The starting design was a 67-residue minibinder that laid its second helix across a NUDIX domain-containing protein from Hyphomicrobiales, with further contacts from its first helix and N-terminal loop. All structures and binding effects described here came from computation rather than measurement.

Target sequence: MPSAPQRAVSAAIFDKGRFLLVRRGRPPAFGLYAFPGGRVEEGETLENAVRREVMEETGAMLREIRHVVDLEVGSEEEEQRIEFILSVHAAAFAGGTIQAGDDADAAGWFTIEEMEPLPLAGSVLEIARQLAAEPRPASNEDTPCSRSNSDGSITQ

Starting binder sequence: QPFYEYNLKLHFDDPEIQKVYDEYYKRFQKVKKEYKASGEKDPKLREELKELFDDLVMIRMDYAQLQ

Here is the predicted structure of the unmutated complex.
Amino acid sequence: MPSAPQRAVSAAIFDKGRFLLVRRGRPPAFGLYAFPGGRVEEGETLENAVRREVMEETGAMLREIRHVVDLEVGSEEEEQRIEFILSVHAAAFAGGTIQAGDDADAAGWFTIEEMEPLPLAGSVLEIARQLAAEPRPASNEDTPCSRSNSDGSITQ
Amino acid sequence: QPFYEYNLKLHFDDPEIQKVYDEYYKRFQKVKKEYKASGEKDPKLREELKELFDDLVMIRMDYAQLQ
Repeated sequence: MPSAPQRAVSAAIFDKGRFLLVRRGRPPAFGLYAFPGGRVEEGETLENAVRREVMEETGAMLREIRHVVDLEVGSEEEEQRIEFILSVHAAAFAGGTIQAGDDADAAGWFTIEEMEPLPLAGSVLEIARQLAAEPRPASNEDTPCSRSNSDGSITQ
Repeated sequence: QPFYEYNLKLHFDDPEIQKVYDEYYKRFQKVKKEYKASGEKDPKLREELKELFDDLVMIRMDYAQLQ
């Protein structure tokens, strides 16, 4: 009986024109920048895995987590068995102090232009470009009366 | 099915990535043999096996491509 595929999640987290990336600090992919993420644990929902992994790796709290795309990885033999699925999500930053966790060398915010010269994991740049090209969804932050760039945005 | 029975024999187009991946895959297989020889009970071997599994999976996920 084939087992269910192993699942991992990642989150493209957007805030103020930037995406949150981590730099891998473990071999063999160390030095690559990627969306934060990791494996889904037994019995864990995908949303809970996103929140847990992002908090562990970066300290970020999230809002508006949504699925974007599944990337199927692994054996594609004649039986078309998929061993691994990476479920990529998008989210809005909801607060927290960004600090690289034990498994990452660095965590930080990058514009797409800043990403272009970086050594990036797989489809990070393509996904970021697609998300940045999306119309902004209607929300309570679309009001012109808001002072969204108040004094609190001076330092992070 | 235990996590260490998943098929981790993978191909990468970049030969430098393939070389490093294959080195970690060989280490994973060696630790798996040692763990099974212990009766699948040694907690230090199990933790090492889990770390290698997680590393191998995430390397593959980092190179996953958008279709």

The binder's Val57, Met61 and Ala64 rested on a hydrophobic stretch of target strands that included Leu71, Phe84 and Leu86. Binder Asp54, Asp55 and Asp62 formed salt bridges with target Arg39, Arg26 and Arg24, respectively, while binder Tyr24 lay against the target's Pro27 and Pro28. Every edit was made to the binder, and each mutant was compared with the baseline, the best design up to that point.

The pair p.Val57Ile + p.Met58Phe was expected to improve binding. On the second helix, Ile57 retained valine's contacts with target Arg39 and Phe84 and also reached Gln6. Phe58 lay against target Arg24, whereas methionine had met Gly38. The pose shifted, and Arg24 exchanged its salt bridge with binder Asp62 for one with Asp55. Fuller packing may have helped, though this mutant could not separate the edits. It became the baseline.

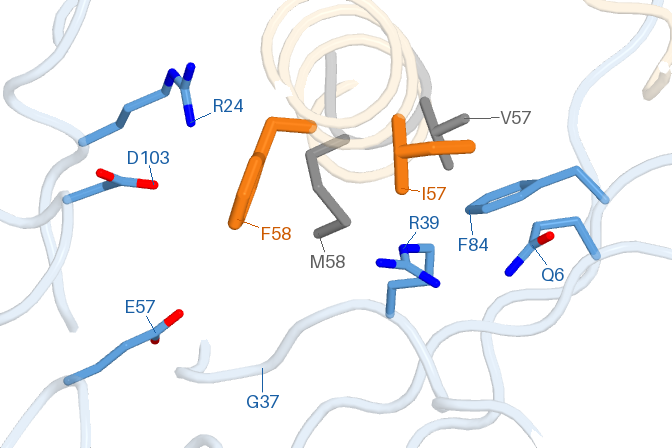
The edits p.Val57Ile + p.Met58Phe near target Gln6, Arg24, Arg39 and Phe84, with old side chains in gray, new ones in orange and target residues in blue. The close-ups each come from a single predicted structure, whose polar contacts are dashed; only those that persist from model to model count as bonds in the text.

Consider p.Phe12Tyr. Relative to the baseline, predicted affinity was sharply lowered. In the binder's loop, Phe12 had only grazed target Val73, yet with tyrosine the complex could not be modelled reliably. An added hydroxyl may have suited this nonpolar spot poorly, but so light a contact hardly explained the size of the loss.

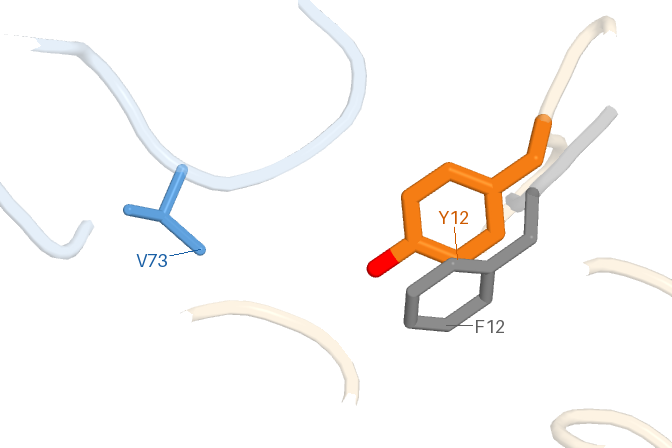
The edit p.Phe12Tyr beside target Val73.

The predicted effect of p.Arg60Met was stronger binding. Both side chains reached from the second helix to target Phe84, so the gain plausibly came from placing an uncharged, flexible chain beside the aromatic ring. Binder Ile17, Val20 and Ile59 lost contact with target Phe30, but the mutant still became the baseline.

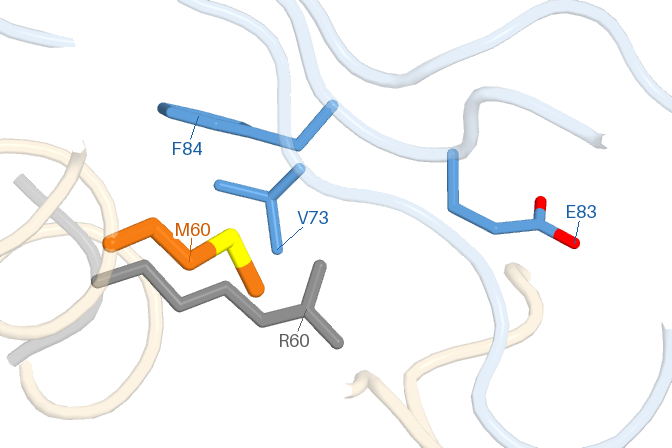
The edit p.Arg60Met near target Val73, Glu83 and Phe84.

As for p.Asp55Glu + p.Met61Ser, the binder ended up binding far worse in the predictions, with no dependable placement on the target. Asp55 had bridged target Arg24 and Arg26, and Met61 had nestled among Ala8, Gly38, Phe84 and Leu86. Glutamate moved the charge outward, while serine removed most of a hydrophobic anchor. Either could have been responsible.

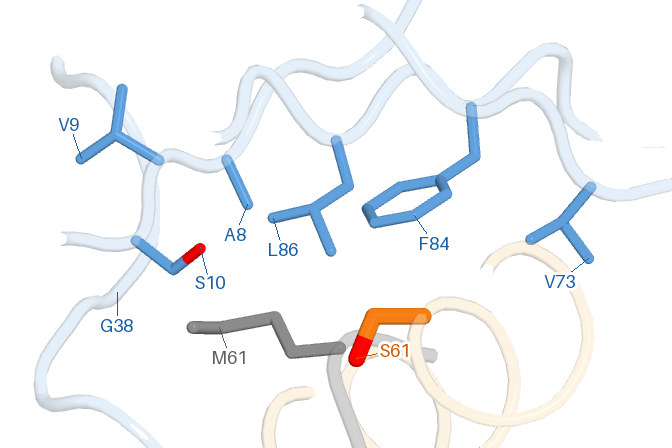
The edit p.Met61Ser among target Ala8, Gly38, Phe84 and Leu86.

The combination p.Met60Trp + p.Ala64Asp was expected to weaken binding greatly. Tryptophan left methionine's partner, target Phe84, for Leu71, Val73 and Leu86. Aspartate lost alanine's contact with Leu71 and found no lasting replacement. A carboxylate beside this hydrophobic surface was a plausible liability, although the bulky tryptophan might also have cost something.

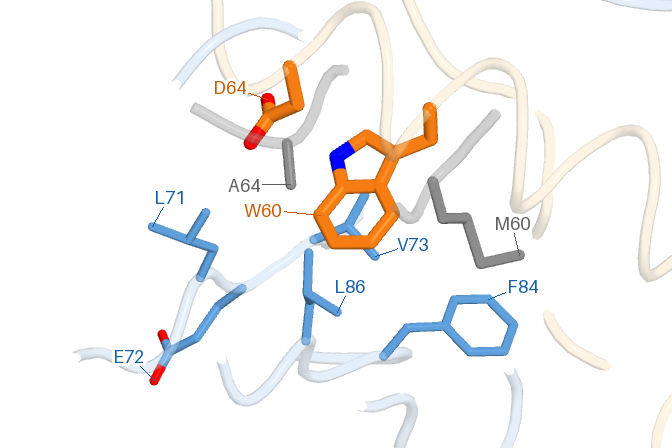
The edits p.Met60Trp + p.Ala64Asp near target Leu71, Val73, Phe84 and Leu86.

With p.Gln1Met, predicted affinity was neither clearly raised nor lowered. The N-terminal glutamine had no persistent partner in the baseline, and methionine merely brushed target Glu42. This exposed end apparently contributed little, and the edit was not kept.

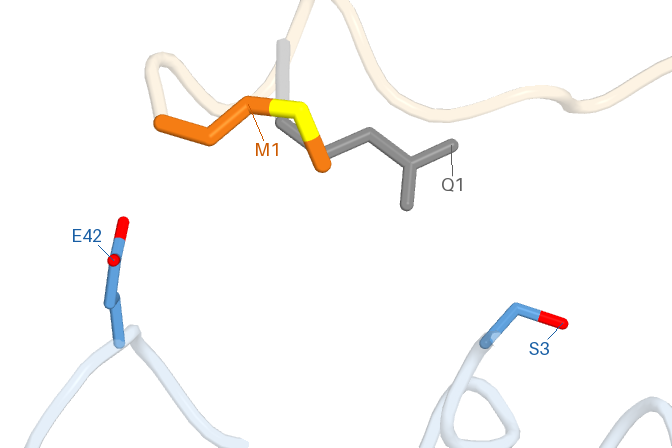
The edit p.Gln1Met near target Ser3 and Glu42.

The computed effect of p.Met60Trp + p.Met61Tyr was weaker binding. Trp60 again left target Phe84, spreading over Leu71, Glu72, Val73 and Leu86. Tyr61 kept Leu86 and reached Ala121 but gave up methionine's contacts with Ala8, Gly38 and Phe84. The pose shifted, separating binder Ile57 from target Arg39 and binder Ala64 from target Leu71. Together, the rigid rings seemed to fit less well than the flexible methionines.

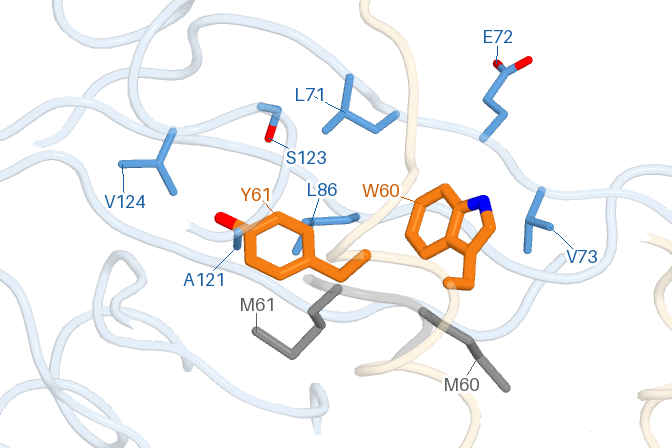
The edits p.Met60Trp + p.Met61Tyr near target Leu71, Val73, Leu86 and Ala121.

As for p.Asp54Tyr, modelled binding was far worse, and no trustworthy pose emerged. Asp54, on the second helix, had formed a salt bridge with target Arg39. Tyrosine removed the charge and added bulk, suggesting that a compact acid mattered here.

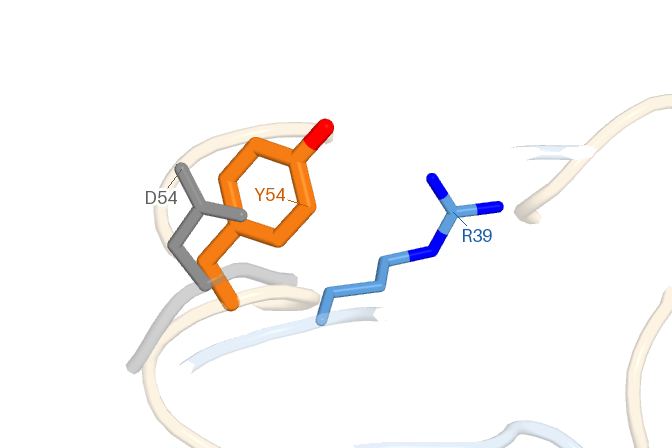
The edit p.Asp54Tyr beside target Arg39.

The edit p.Tyr24Met was expected to weaken binding greatly. From the first helix, methionine still touched target Pro28, as tyrosine had, and binder Gln65 gained a backbone hydrogen bond with target Ser123. The contacts alone did not account for the loss. Aromatic rings stack well against proline, however, and a flexible chain may have been a poor substitute.

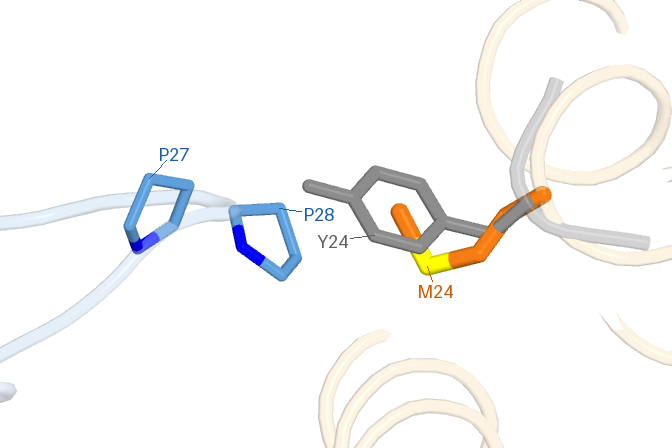
The edit p.Tyr24Met beside target Pro27 and Pro28.

Consider p.Tyr24Asp, which lowered predicted affinity. The short, charged side chain no longer held target Pro28, and binder Asp55 lost both that proline and its salt bridge with target Arg24. New contacts elsewhere, including binder Val20 against Pro28, apparently did not make up for the missing ring.

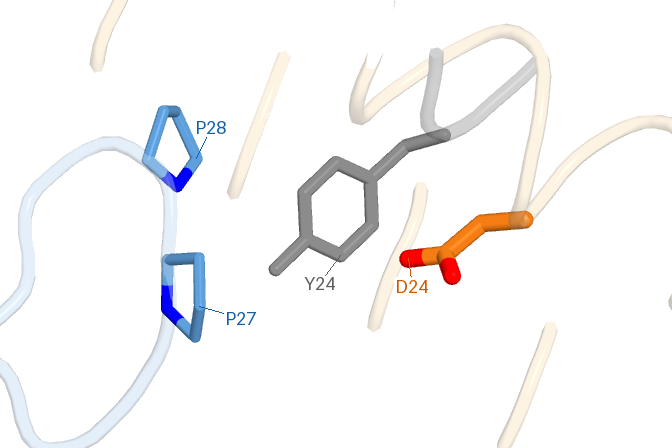
The edit p.Tyr24Asp beside target Pro27 and Pro28.

The predicted effect of p.Ala64Lys + p.Gln65Pro was weaker binding. Lysine kept alanine's contact with target Leu71 and added a hydrogen bond to the backbone of Glu72. Proline lost glutamine's faint contacts with Leu71 and Ser123, and binder Ile57 parted from target Arg39. Proline could have distorted the end of the helix, or lysine could have crowded it.

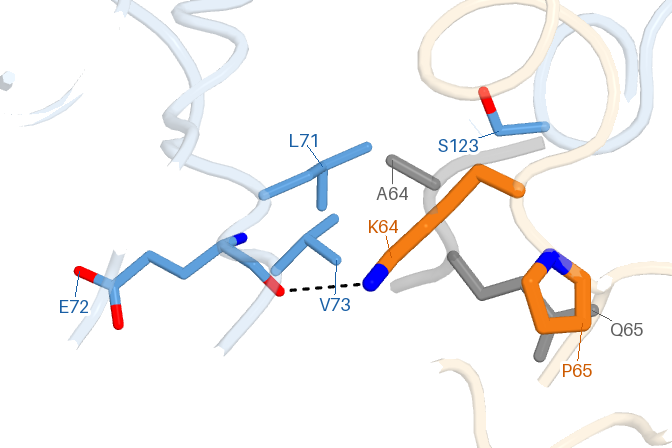
The edits p.Ala64Lys + p.Gln65Pro near target Leu71, Glu72 and Ser123.

As for p.Phe12Glu, the binder was predicted to bind far worse and could not be positioned with confidence. Phe12 had by then settled against target Val73, a poor partner for a carboxylate. Along with the tyrosine result, this suggested that the loop needed a wholly nonpolar side chain here.

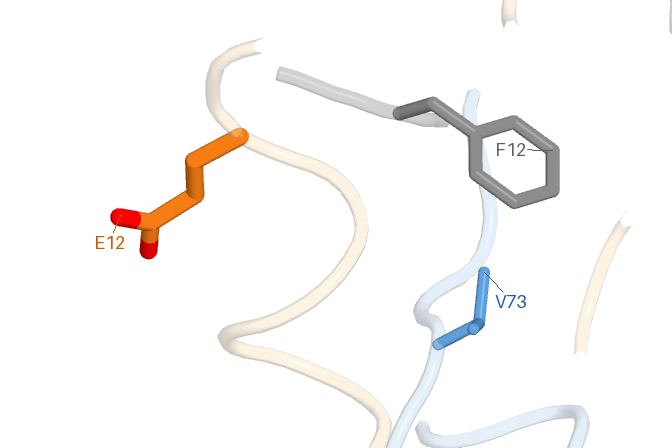
The edit p.Phe12Glu beside target Val73, with the mutant laid onto the baseline's pose.

The edit p.Ile57Val was expected to weaken binding. Restoring the original valine preserved contact with target Arg39 and Phe84 but lost Gln6. This isolated one of the earlier paired edits and suggested that isoleucine's extra carbon filled useful space.

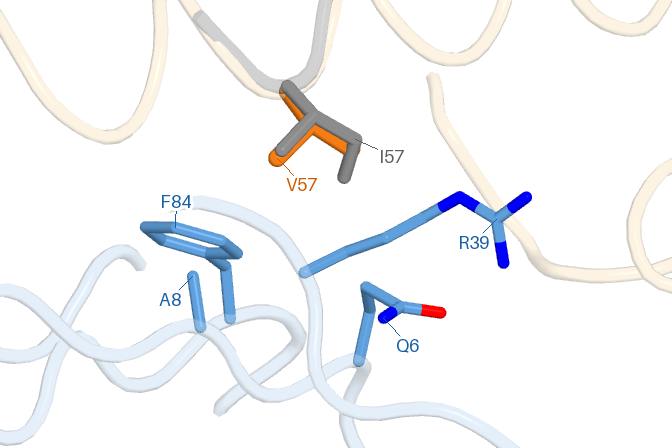
The edit p.Ile57Val among target Gln6, Ala8, Arg39 and Phe84.

With p.Tyr24Leu, predicted affinity was lowered. Leucine still met target Pro28, and binder Asp62 and Gln65 gained hydrogen bonds with target Gly122 and Ser123, respectively. As with methionine, hydrophobic contact alone seemed unable to replace tyrosine's flat ring.

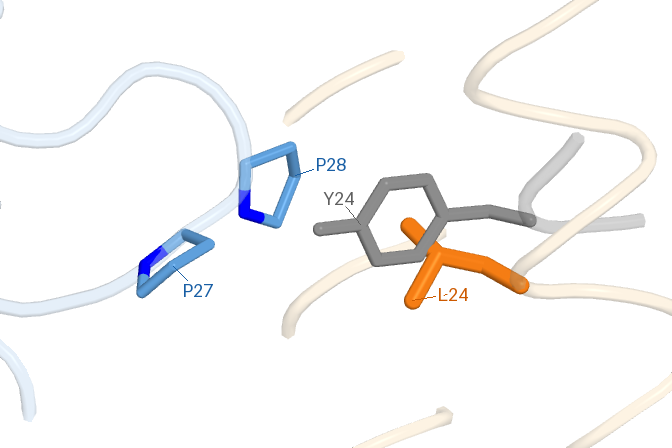
The edit p.Tyr24Leu beside target Pro27 and Pro28.

The modelled effect of p.Phe58Lys was weaker binding. Lysine formed salt bridges with target Glu57 and Asp103 and a hydrogen bond to the backbone of Gly37. It also put a positive charge against target Arg24, where phenylalanine had rested, and that arginine switched from binder Asp55 to Asp62. Repulsion and the cost of burying a charge probably outweighed the new bonds.

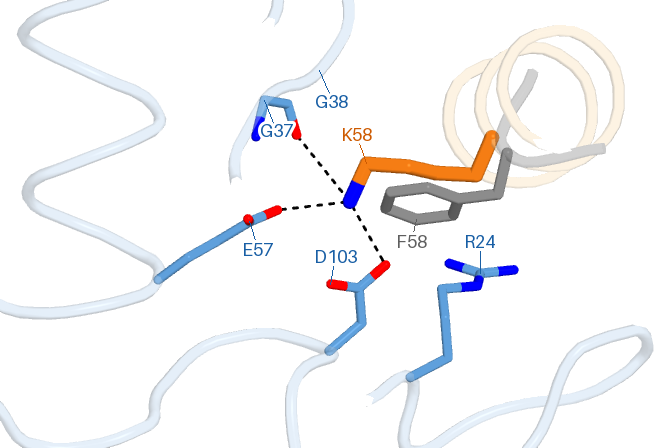
The edit p.Phe58Lys among target Arg24, Gly37, Glu57 and Asp103.

As for p.Tyr24Leu + p.Ala64Leu, computed binding ended up worse. Leu24 stayed on target Pro28, while Leu64 extended beyond Leu71 to Val73, Phe84 and Leu86. Since p.Tyr24Leu had been unfavorable alone, Leu64 could not be blamed, but its wider contact did not rescue the mutant.

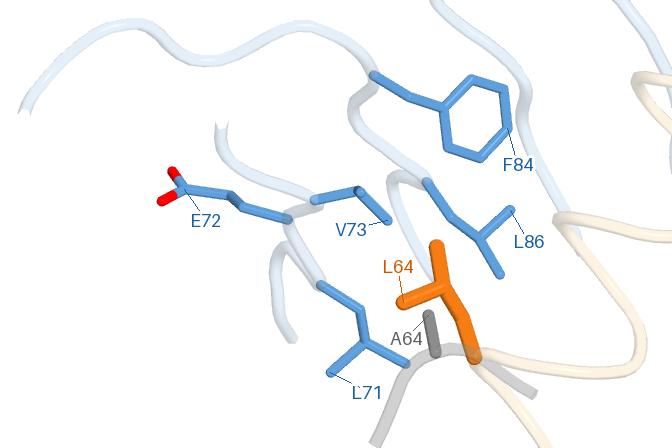
The edit p.Ala64Leu among target Leu71, Val73, Phe84 and Leu86.

The edit p.Leu8Thr was expected to improve binding greatly. In the binder's loop, Leu8 had no consistent target partner in the baseline, and threonine only skimmed target Ser3 and Glu83. Binder Gln65 gained a hydrogen bond between its backbone and that of target Ser123, though these residues had also bonded in mutants predicted to bind less well. A small polar residue may have suited the loop better, but the contacts left so large a gain unexplained. This mutant became the baseline.

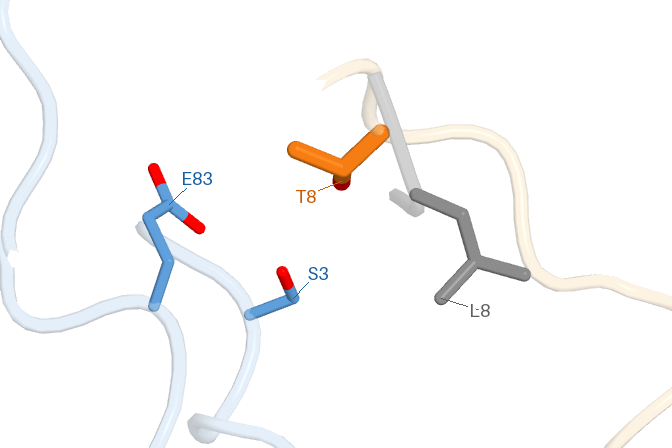
The edit p.Leu8Thr near target Ser3 and Glu83, with the old binder laid onto the new pose.

Consider p.Ala64Met, which sharply lowered predicted affinity. Alanine had touched target Leu71 and Phe84, and methionine added Glu72, Val73 and Leu86. Meanwhile, binder Gln65 lost packing and a hydrogen bond with target Ser123. The longer side chain probably disturbed the seating of the helix end, despite covering more surface.

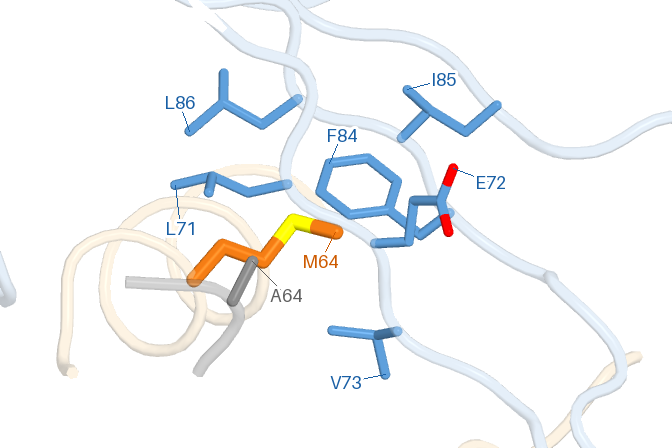
The edit p.Ala64Met among target Leu71, Val73, Phe84 and Leu86.

The best design overall carried p.Leu8Thr + p.Val57Ile + p.Met58Phe + p.Arg60Met. It was predicted to bind far better than the starting design, with a confidently modelled interface.

Final binder sequence: QPFYEYNTKLHFDDPEIQKVYDEYYKRFQKVKKEYKASGEKDPKLREELKELFDDLIFIMMDYAQLQ

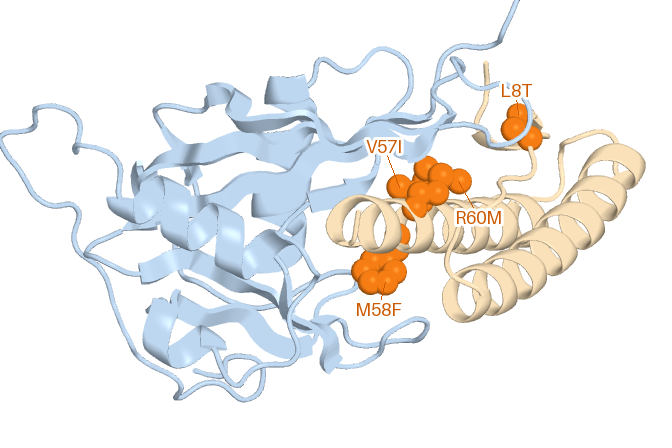
The whole final complex, with the target in pale blue, the binder in pale orange and the side chains that differed from the start as orange spheres.

Taken together, the predictions favored a second helix with closely fitted nonpolar side chains: binder Ile57, Met60 and Met61 around target Phe84, and a small Ala64 against target Leu71. Alongside these, they favored binder Asp54 opposite target Arg39, Asp55 opposite target Arg24 and Arg26, and an aromatic Phe58 against target Arg24, while binder Gln65 hydrogen-bonded to target Ser123. The support for Asp55, Met61 and Gln65 was less direct, since they were changed only in pairs. Beyond that helix, the predictions favored binder Tyr24 on target Pro28, Phe12 on target Val73, and threonine over leucine at binder position 8.

On the binder, they argued against polar groups at position 12, losing the ring at 24 or the acid at 54, and positive charge at 58 or 60. Every mutant with tryptophan at 60, or with a larger residue at 64, also fared worse, although only methionine at 64 was tried alone. In these models, the fit of a side chain counted for more than how much of the target it touched.